The most distinctive residue of this site is a phenylalanine: it is the only contact residue on the target that sits in a helix, while nearly everything around it comes from strands and loops. The target is the type I-E CRISPR-associated protein Cas6/Cse3/CasE from bacteria, an enzyme family that cuts CRISPR RNA precursors, and the sequence used may be one domain of it. The binder is a 78-residue helical minibinder.

Target sequence: MIAGLWKLSAADCAKLNLKDEYAVHKAVYSLFPDNRSAEDKKKDISSGFQYADKGGGYNSRMILLLANREPVAPSCGELDLKPVTVDFLSADYYGFQVIMNPVKRDKKSAKAVPVKGRENLIKWFCGKAENSWGFIADENKLDVSGMSAVIFSKNGSTDITYNKAVFKGVLTVKDRKKFQESFTHGIGKARAFGFGLLELVPLLKNN
Starting binder sequence: MSLFEQVKRMFKILKYFAKIFIKDKEELKKVEKELKDLEKELEKVYKKGDEDKIFEFMFKLFDNPPIGALLHFVFITL

The two are predicted to dock like this:
């Protein structure tokens, strides 16, 4: 796995026309030319990369990348690439952040609906983590913030709206294989649009 | 290593690697100032003995766009 840090000045953002989240999606996808066969696309094989738009800092925008391959050289900005160390996912305890699109299946309509309310978001995240993502999120140290609607405006198409929430906390690994898959492929919905990249910092438990 | 010592280590590592990965000098100065200010605030929280609030400093590090990006990117490669 390869980690990336893409730094974009205000001039770089203007050159890439980064006016909305869809423009960011297109810019990131331009770094990873689609080399999948028509057969692989039919099988819904992953593009093999994730991103998190950290947004504009004071003078620059920063985008995190995680990929199964090297990106092409960007047309502008600075891209730093490093391999993920072999032991990075071997810790038992992590601080984390993840930008999520929290949705659940409505039992009556069978449609995906947003998870609303801070308490419901906490319960949803902790439940999904333990049941599906291979880790236990400590509910007492879980923060949910940045609740908003993100609109992806595609030229000549209807706008697509995703509900966004940012989760921060500490986690304990429950199932090593599932946790490694969750980090490698991302978690939750709308991953192609910059959701579900687990930002991790290894921690030691205080004994 | 206590949580406080681990978070202090995060600040030390971030100060070092910010100089490597942030080449825009104006951006670097602002990041260094923010790290210094947050570390001073952390020391105040620690002196009050509120260990539960030390986790909130990890959240503050994640919430700052350039610092949060570095936090993950640097530690994924250590």
């Amino acid at each position: 796995m390869i980690a990336g840090l893409w730094k974009l000045s205000a001039a770089d953002c203007a050159k890439l026309n980064l006016k909305d989240e869809y423009a960011v999606h297109k810019a990131v996808y331009s770094l990873f030319p689609d080399n999948r066969s028509a057969e692989d696309k039919k099988k819904d094989i992953s593009s093999g990369f994730q991103y998190a738009d950290k947004g504009g800092g004071y003078n620059s925008r920063m985008i995190l990348l995680l990929a199964n391959r090297e990106p092409v050289a960007p047309s502008c900005g600075e891209l730093d690439l490093k391999p993920v160390t072999v032991d990075f996912l071997s810790a038992d305890y992590y601080g984390f952040q993840v930008i999520m699109n929290p949705v659940k299946r409505d039992k009556k309509s069978a449609k995906a609906v947003p998870v609303k309310g801070r308490e419901n978001l906490i319960k949803w995240f902790c439940g999904k983590a333990e049941n599906s993502w291979g880790f236990i999120a400590d509910e007492n140290k879980l923060d949910v913030s940045g609740m908003s609607a993100v609109i992806f405006s595609k030229n000549g198409s209807t706008d697509i709206t995703y509900n966004k929430a940012v989760f921060k906390g500490v986690l304990t690994v429950k199932d090593r294989k599932k946790f490694q898959e969750s980090f490698t492929h991302g978690i939750g919905k709308a991953r192609a649009f910059g959701f579900g990249l687990l930002e991790l910092v290894p921690l030691l438990k205080n004994n | 290593m206590s949580l406080f010592e681990q978070v202090k280590r995060m600040f030390k590592i971030l100060k070092y690697f910010a100089k490597i990965f942030i080449k825009d000098k104006e951006e670097l100065k602002k990041v260094e100032k923010e790290l210094k200010d947050l570390e001073k605030e952390l020391e105040k929280v620690y002196k009050k003995g509120d260990e539960d609030k030390i986790f909130e400093f990890m959240f503050k590090l994640f919430d700052n766009p350039p610092i949060g990006a570095l936090l993950h990117f640097v530690f994924i490669t250590l």

That phenylalanine is Phe183. Near it lie apolar residues such as target Ala3, Leu64 and Phe88, and the wider site mixes in charge from Lys7, Asp80, Lys82, Lys168 and Glu199. All structures and binding outcomes here came from a prediction model, not from experiments. Each variant is compared with the parent sequence, meaning the best design at that point, which at the outset is the starting binder.

### Phenylalanine 55 to aspartate

This swap in the binder's third helix was predicted to be deleterious, so the parent sequence stayed as it was. Phe55 had packed against target Lys141 and Val170. Asp55 kept the lysine and formed a salt bridge with it, but lost the valine, and binder Met58 also lost its packing on target Leu203. A likely reason is that one new charge pair did not repay the loss of a large apolar side chain beside Val170.

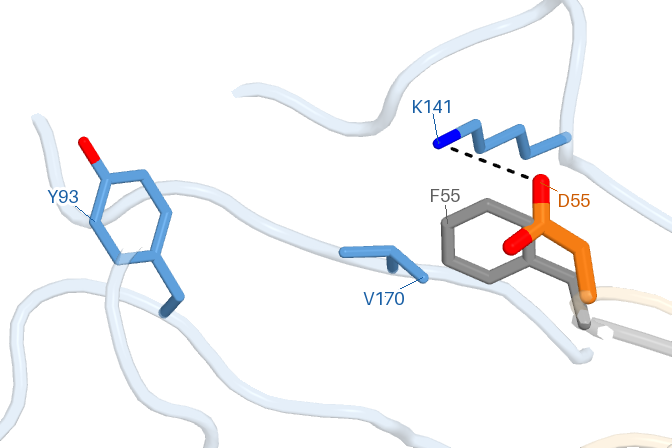
Phenylalanine 55 to aspartate, with the old side chain in gray, the new one in orange and target residues Tyr93, Lys141 and Val170 in blue. These views use one predicted model apiece and draw its polar contacts as dashes; the text goes by what most predictions agree on, which may be fewer bonds.

### Phenylalanine 62 to leucine

Also in helix 3, this variant was predicted to be deleterious and was not carried forward. Phe62 had packed on target Gly95, Phe96, Gln97 and Glu199. Leu62 made only light contact with Phe96, Gln97 and Val201, and binder Phe59 lost its packing on target Asp143. Leucine is apolar too, so the probable problem is size: the smaller side chain covered less of this surface.

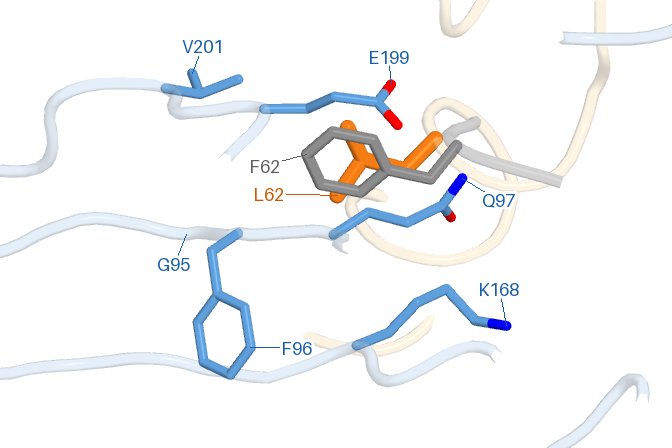
Phenylalanine 62 to leucine, shown with target residues Gly95, Phe96, Gln97, Lys168, Glu199 and Val201.

### Phenylalanine 21 to tryptophan

The prediction for this swap, at the end of helix 1, was deleterious, and the parent sequence was kept. Phe21 had packed on target Asp80 and Lys82, while its backbone hydrogen-bonded to target Lys7. Trp21 kept the backbone bond but lost both packing contacts. Both side chains are aromatic, so the extra bulk of tryptophan may simply have fitted less well here.

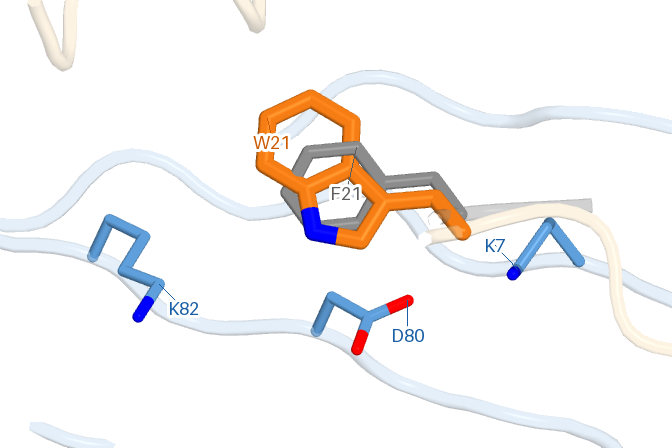
Phenylalanine 21 to tryptophan, shown with target residues Lys7, Asp80 and Lys82.

### Leucine 78 to phenylalanine

At the binder's C-terminal residue, this swap was predicted to be neutral, and the parent sequence did not change. The backbone of Leu78 had hydrogen-bonded to target Thr85. In the variant that bond was gone, and Phe78 made only slight contact with Thr85 and Phe88. Binder His72 also lost its packing on target Phe183, and Ile76 lost a backbone-to-backbone bond with Thr85. Why so many lost contacts cost so little is not clear from the model.

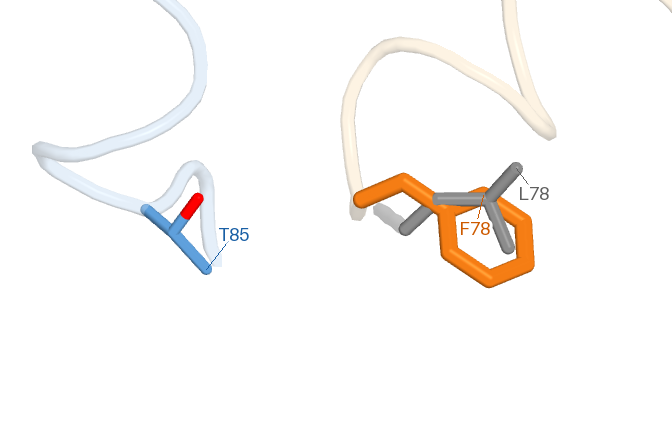
Leucine 78 to phenylalanine, shown with target residue Thr85.

### Leucine 70 to glutamate

This one, in helix 4, was predicted to be strongly deleterious, and it was dropped. Leu70 had only grazed target Leu5, so its own contacts gave little warning. With Glu70 the model no longer placed the binder with confidence, which means there are no new contacts worth reading. One plausible contribution is the cost of putting a negative charge where an apolar side chain had sat near a leucine.

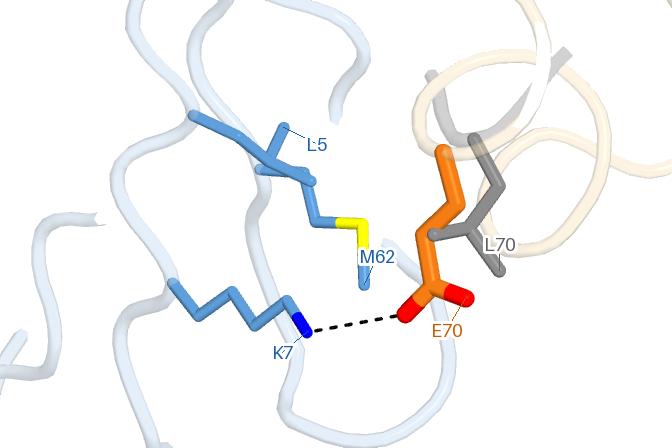
Leucine 70 to glutamate, shown with target residues Leu5, Lys7 and Met62.

### Phenylalanine 62 to methionine

Back at position 62, methionine was predicted to be neutral, and the parent sequence stayed in place. Met62 still packed on target Gly95, Phe96 and Gln97, and it exchanged Glu199 for Val201. Binder His72 lost its packing on target Phe183. Methionine has no ring, but it is long and apolar, which probably let it cover much of the surface that phenylalanine had covered.

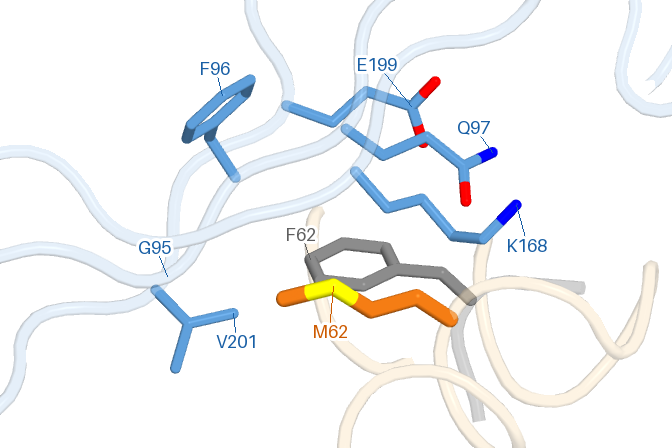
Phenylalanine 62 to methionine, shown with target residues Gly95, Phe96, Gln97, Lys168, Glu199 and Val201.

### Phenylalanine 62 to lysine

Lysine at the same position was predicted to be deleterious, and it was not kept. Lys62 packed on target Phe96 and Gln97 but lost Gly95 and Glu199, and it came to rest against target Lys168. Binder Asp63 lost its packing on that same lysine. Lysine is long, so length alone was not enough; the likelier fault is its positive charge, set beside another positive charge.

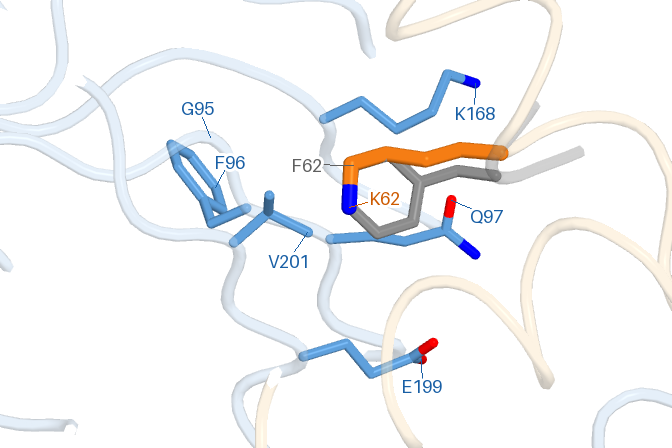
Phenylalanine 62 to lysine, shown with target residues Gly95, Phe96, Gln97, Lys168, Glu199 and Val201.

### Isoleucine 76 to leucine with leucine 78 to alanine

This pair of swaps near the C-terminus was predicted to be neutral, leaving the parent sequence unchanged. Ile76 had packed on target Ala3, Val84, Phe88 and Phe183. Leu76 kept all but Val84, and it retained the backbone-to-backbone bond with Thr85 while losing a second backbone bond to that residue. Ala78 lost its own backbone bond to Thr85 and only brushed against it. Leu76 is as apolar as the isoleucine it replaced, which may be why the pair was tolerated, though the two effects cannot be separated.

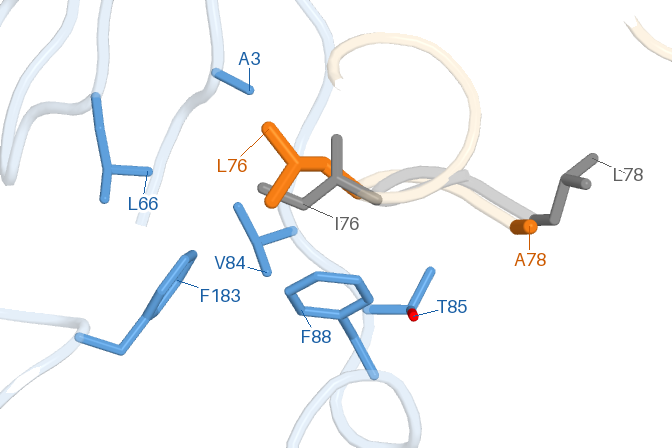
Isoleucine 76 to leucine and leucine 78 to alanine, shown with target residues Ala3, Leu66, Val84, Thr85, Phe88 and Phe183.

### Glutamine 6 to lysine

Near the start of helix 1, this variant was predicted to be strongly deleterious and was rejected. The side chain of Gln6 had hydrogen-bonded to the backbone of target Leu204 and packed on the same residue. Lys6 lost both and only lightly touched Leu203, Leu204 and Lys205. Replacing a neutral polar group with a positive charge close to Lys205 probably contributed.

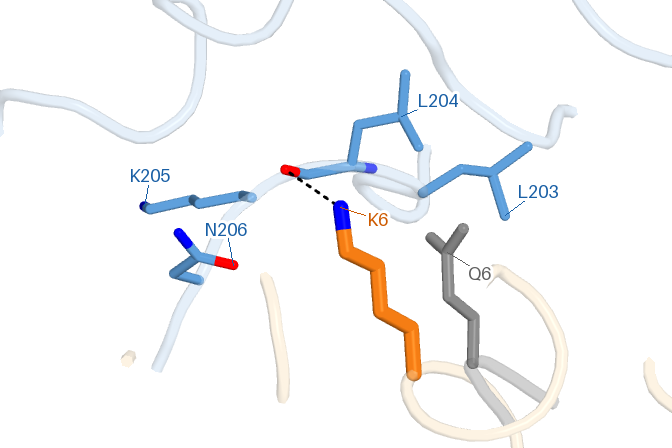
Glutamine 6 to lysine, shown with target residues Leu203, Leu204, Lys205 and Asn206.

### Glycine 68 to aspartate with phenylalanine 73 to leucine

Together these helix 4 swaps were predicted to be deleterious, and neither was carried forward. Gly68 had made only slight contact with target Lys54 and Glu199. Asp68 formed a salt bridge with Lys54 but also sat near the like-charged Glu199. Leu73 kept Phe73's packing on target Ala3, Gly4, Leu5 and Lys82 but lost Asp80. Elsewhere, binder Glu27 gained a salt bridge with target Lys7, while the Phe21 backbone lost its bond to that lysine. The repulsion near Glu199 and the smaller side chain at 73 are both possible causes, and this variant does not say which mattered.

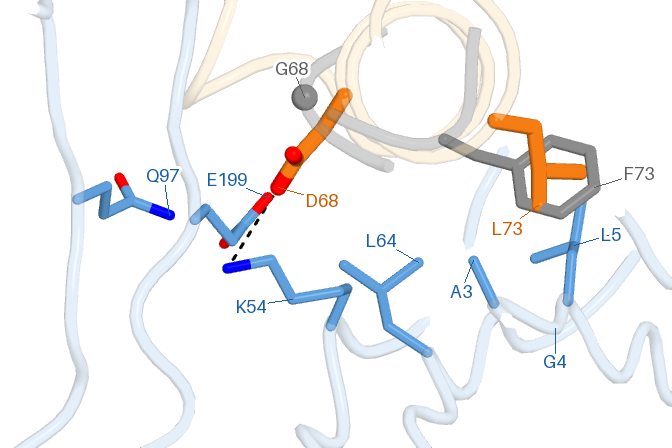
Glycine 68 to aspartate and phenylalanine 73 to leucine, shown with target residues Ala3, Gly4, Leu5, Lys54, Leu64, Gln97 and Glu199.

### Leucine 71 to phenylalanine with histidine 72 to methionine

This neighboring pair in helix 4 was predicted to be deleterious, so the parent sequence held. Phe71 packed on target Val201, just as Leu71 had. His72 had packed on Leu64, Phe183 and Glu199, and its side chain had hydrogen-bonded to the backbone of Leu200. Met72 kept Glu199, gained Val201 and lost the rest. Methionine cannot replace histidine's polar ring in that hydrogen bond, which may explain part of the result, but the swaps were not tested apart.

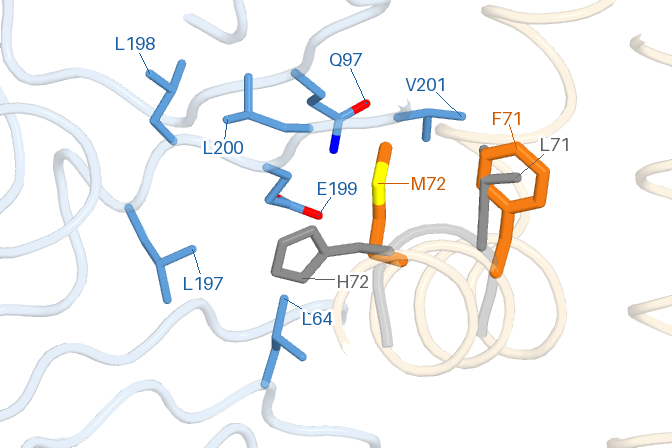
Leucine 71 to phenylalanine and histidine 72 to methionine, shown with target residues Leu64, Gln97, Leu197, Leu198, Glu199, Leu200 and Val201.

### Glutamate 26 to valine

In helix 2, this swap was predicted to be neutral, and the parent sequence was retained. Glu26 had packed on target Asn59 and hydrogen-bonded to it. Val26 cannot make that side-chain bond and barely met the asparagine. The bond apparently added little to predicted binding.

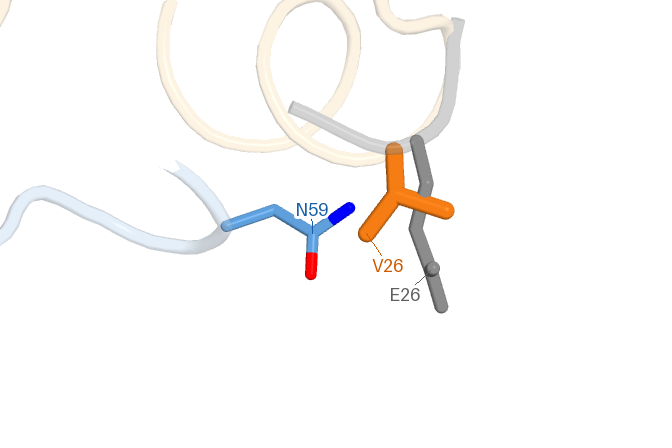
Glutamate 26 to valine, shown with target residue Asn59.

### Phenylalanine 73 to tyrosine

This helix 4 swap was predicted to be beneficial, and tyrosine 73 became part of the parent sequence. Phe73 had packed on target Ala3, Gly4, Leu5, Asp80 and Lys82. Tyr73 kept all of these except Lys82 and added hydrogen bonds to Asp80 and to the backbone of Asp80 and Leu81. The likely gain is the hydroxyl group, which brought polar contacts while the aromatic ring stayed against the apolar residues.

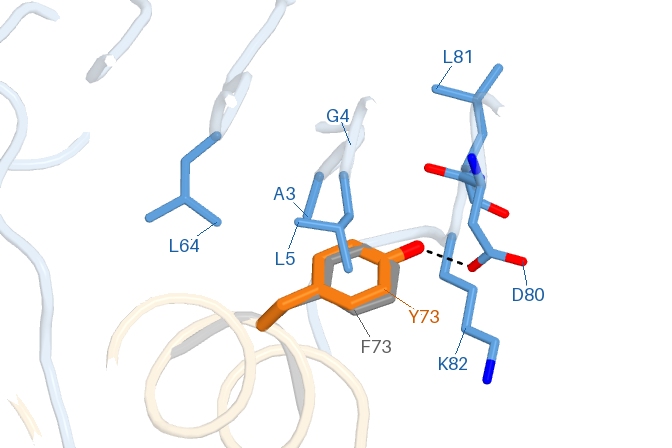
Phenylalanine 73 to tyrosine, shown with target residues Ala3, Gly4, Leu5, Leu64, Asp80, Leu81 and Lys82.

### Proline 66 to leucine with isoleucine 76 to methionine

Added to the tyrosine 73 parent, this helix 4 pair was predicted to be beneficial, and both swaps were carried forward. Leu66 packed on target Met62, as Pro66 had. Met76 kept Ala3, Phe88 and Phe183, exchanged Val84 for Leu64, and held one of two backbone bonds to Thr85. Binder His72 gained a hydrogen bond to target Glu199, although Met10, Met58 and Phe59 each lost a packing contact. Flexible, apolar methionine may suit the pocket around Phe183, but the credit cannot be divided between the swaps.

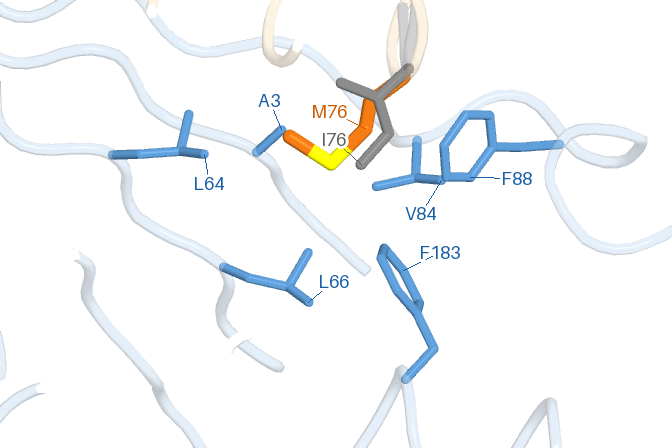
Isoleucine 76 to methionine, shown with target residues Ala3, Leu64, Leu66, Val84, Phe88 and Phe183.

### Phenylalanine 62 to leucine, in the new parent sequence

Retried in the updated background, this swap was again predicted to be deleterious, and phenylalanine stayed. In this parent, Phe62 packed on target Gly95, Phe96, Gln97 and Val201, and its backbone hydrogen-bonded to Lys54. Leu62 lost that bond and the Gly95 contact, touching the others only lightly. The smaller side chain again seems the simplest explanation.

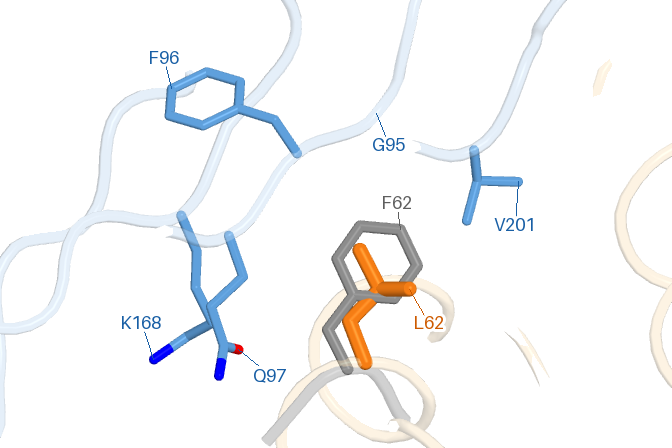
Phenylalanine 62 to leucine in the updated parent, shown with target residues Gly95, Phe96, Gln97, Lys168 and Val201.

### The overall best and what the target wants

The best design combined tyrosine 73, leucine 66 and methionine 76, and its predicted binding was far better than that of the starting binder.

Final binder sequence: MSLFEQVKRMFKILKYFAKIFIKDKEELKKVEKELKDLEKELEKVYKKGDEDKIFEFMFKLFDNPLIGALLHYVFMTL

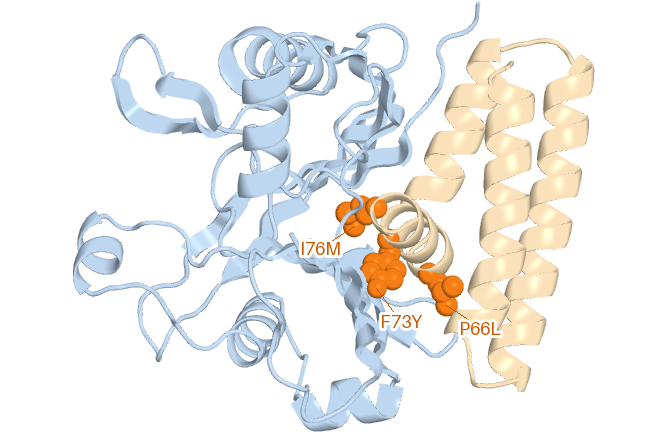
The whole final complex, with the target in pale blue, the binder in pale orange and the side chains that differ from the start as orange spheres.

The predictions favor an aromatic ring with a hydroxyl at binder position 73, where it can meet both the apolar strand residues and Asp80. Position 62 wants a large, uncharged, apolar side chain: phenylalanine or methionine served, while leucine and lysine did not. Position 76 accepts apolar side chains against Ala3, Phe88 and Phe183, with methionine favored only as part of a pair with leucine 66.

Phenylalanine was preferred to aspartate at 55 and to tryptophan at 21. Glutamine at 6 was much preferred to lysine, and leucine at 70 to glutamate. Positions 26 and 78 looked tolerant, though alanine 78 was tried only alongside leucine 76. The paired swaps at 68 with 73, and at 71 with 72, are best avoided as pairs, since their separate effects remain unknown.

Above all, the predictions warn against trading a well-packed side chain for a charge, even when that charge finds a partner, as aspartate 55 did.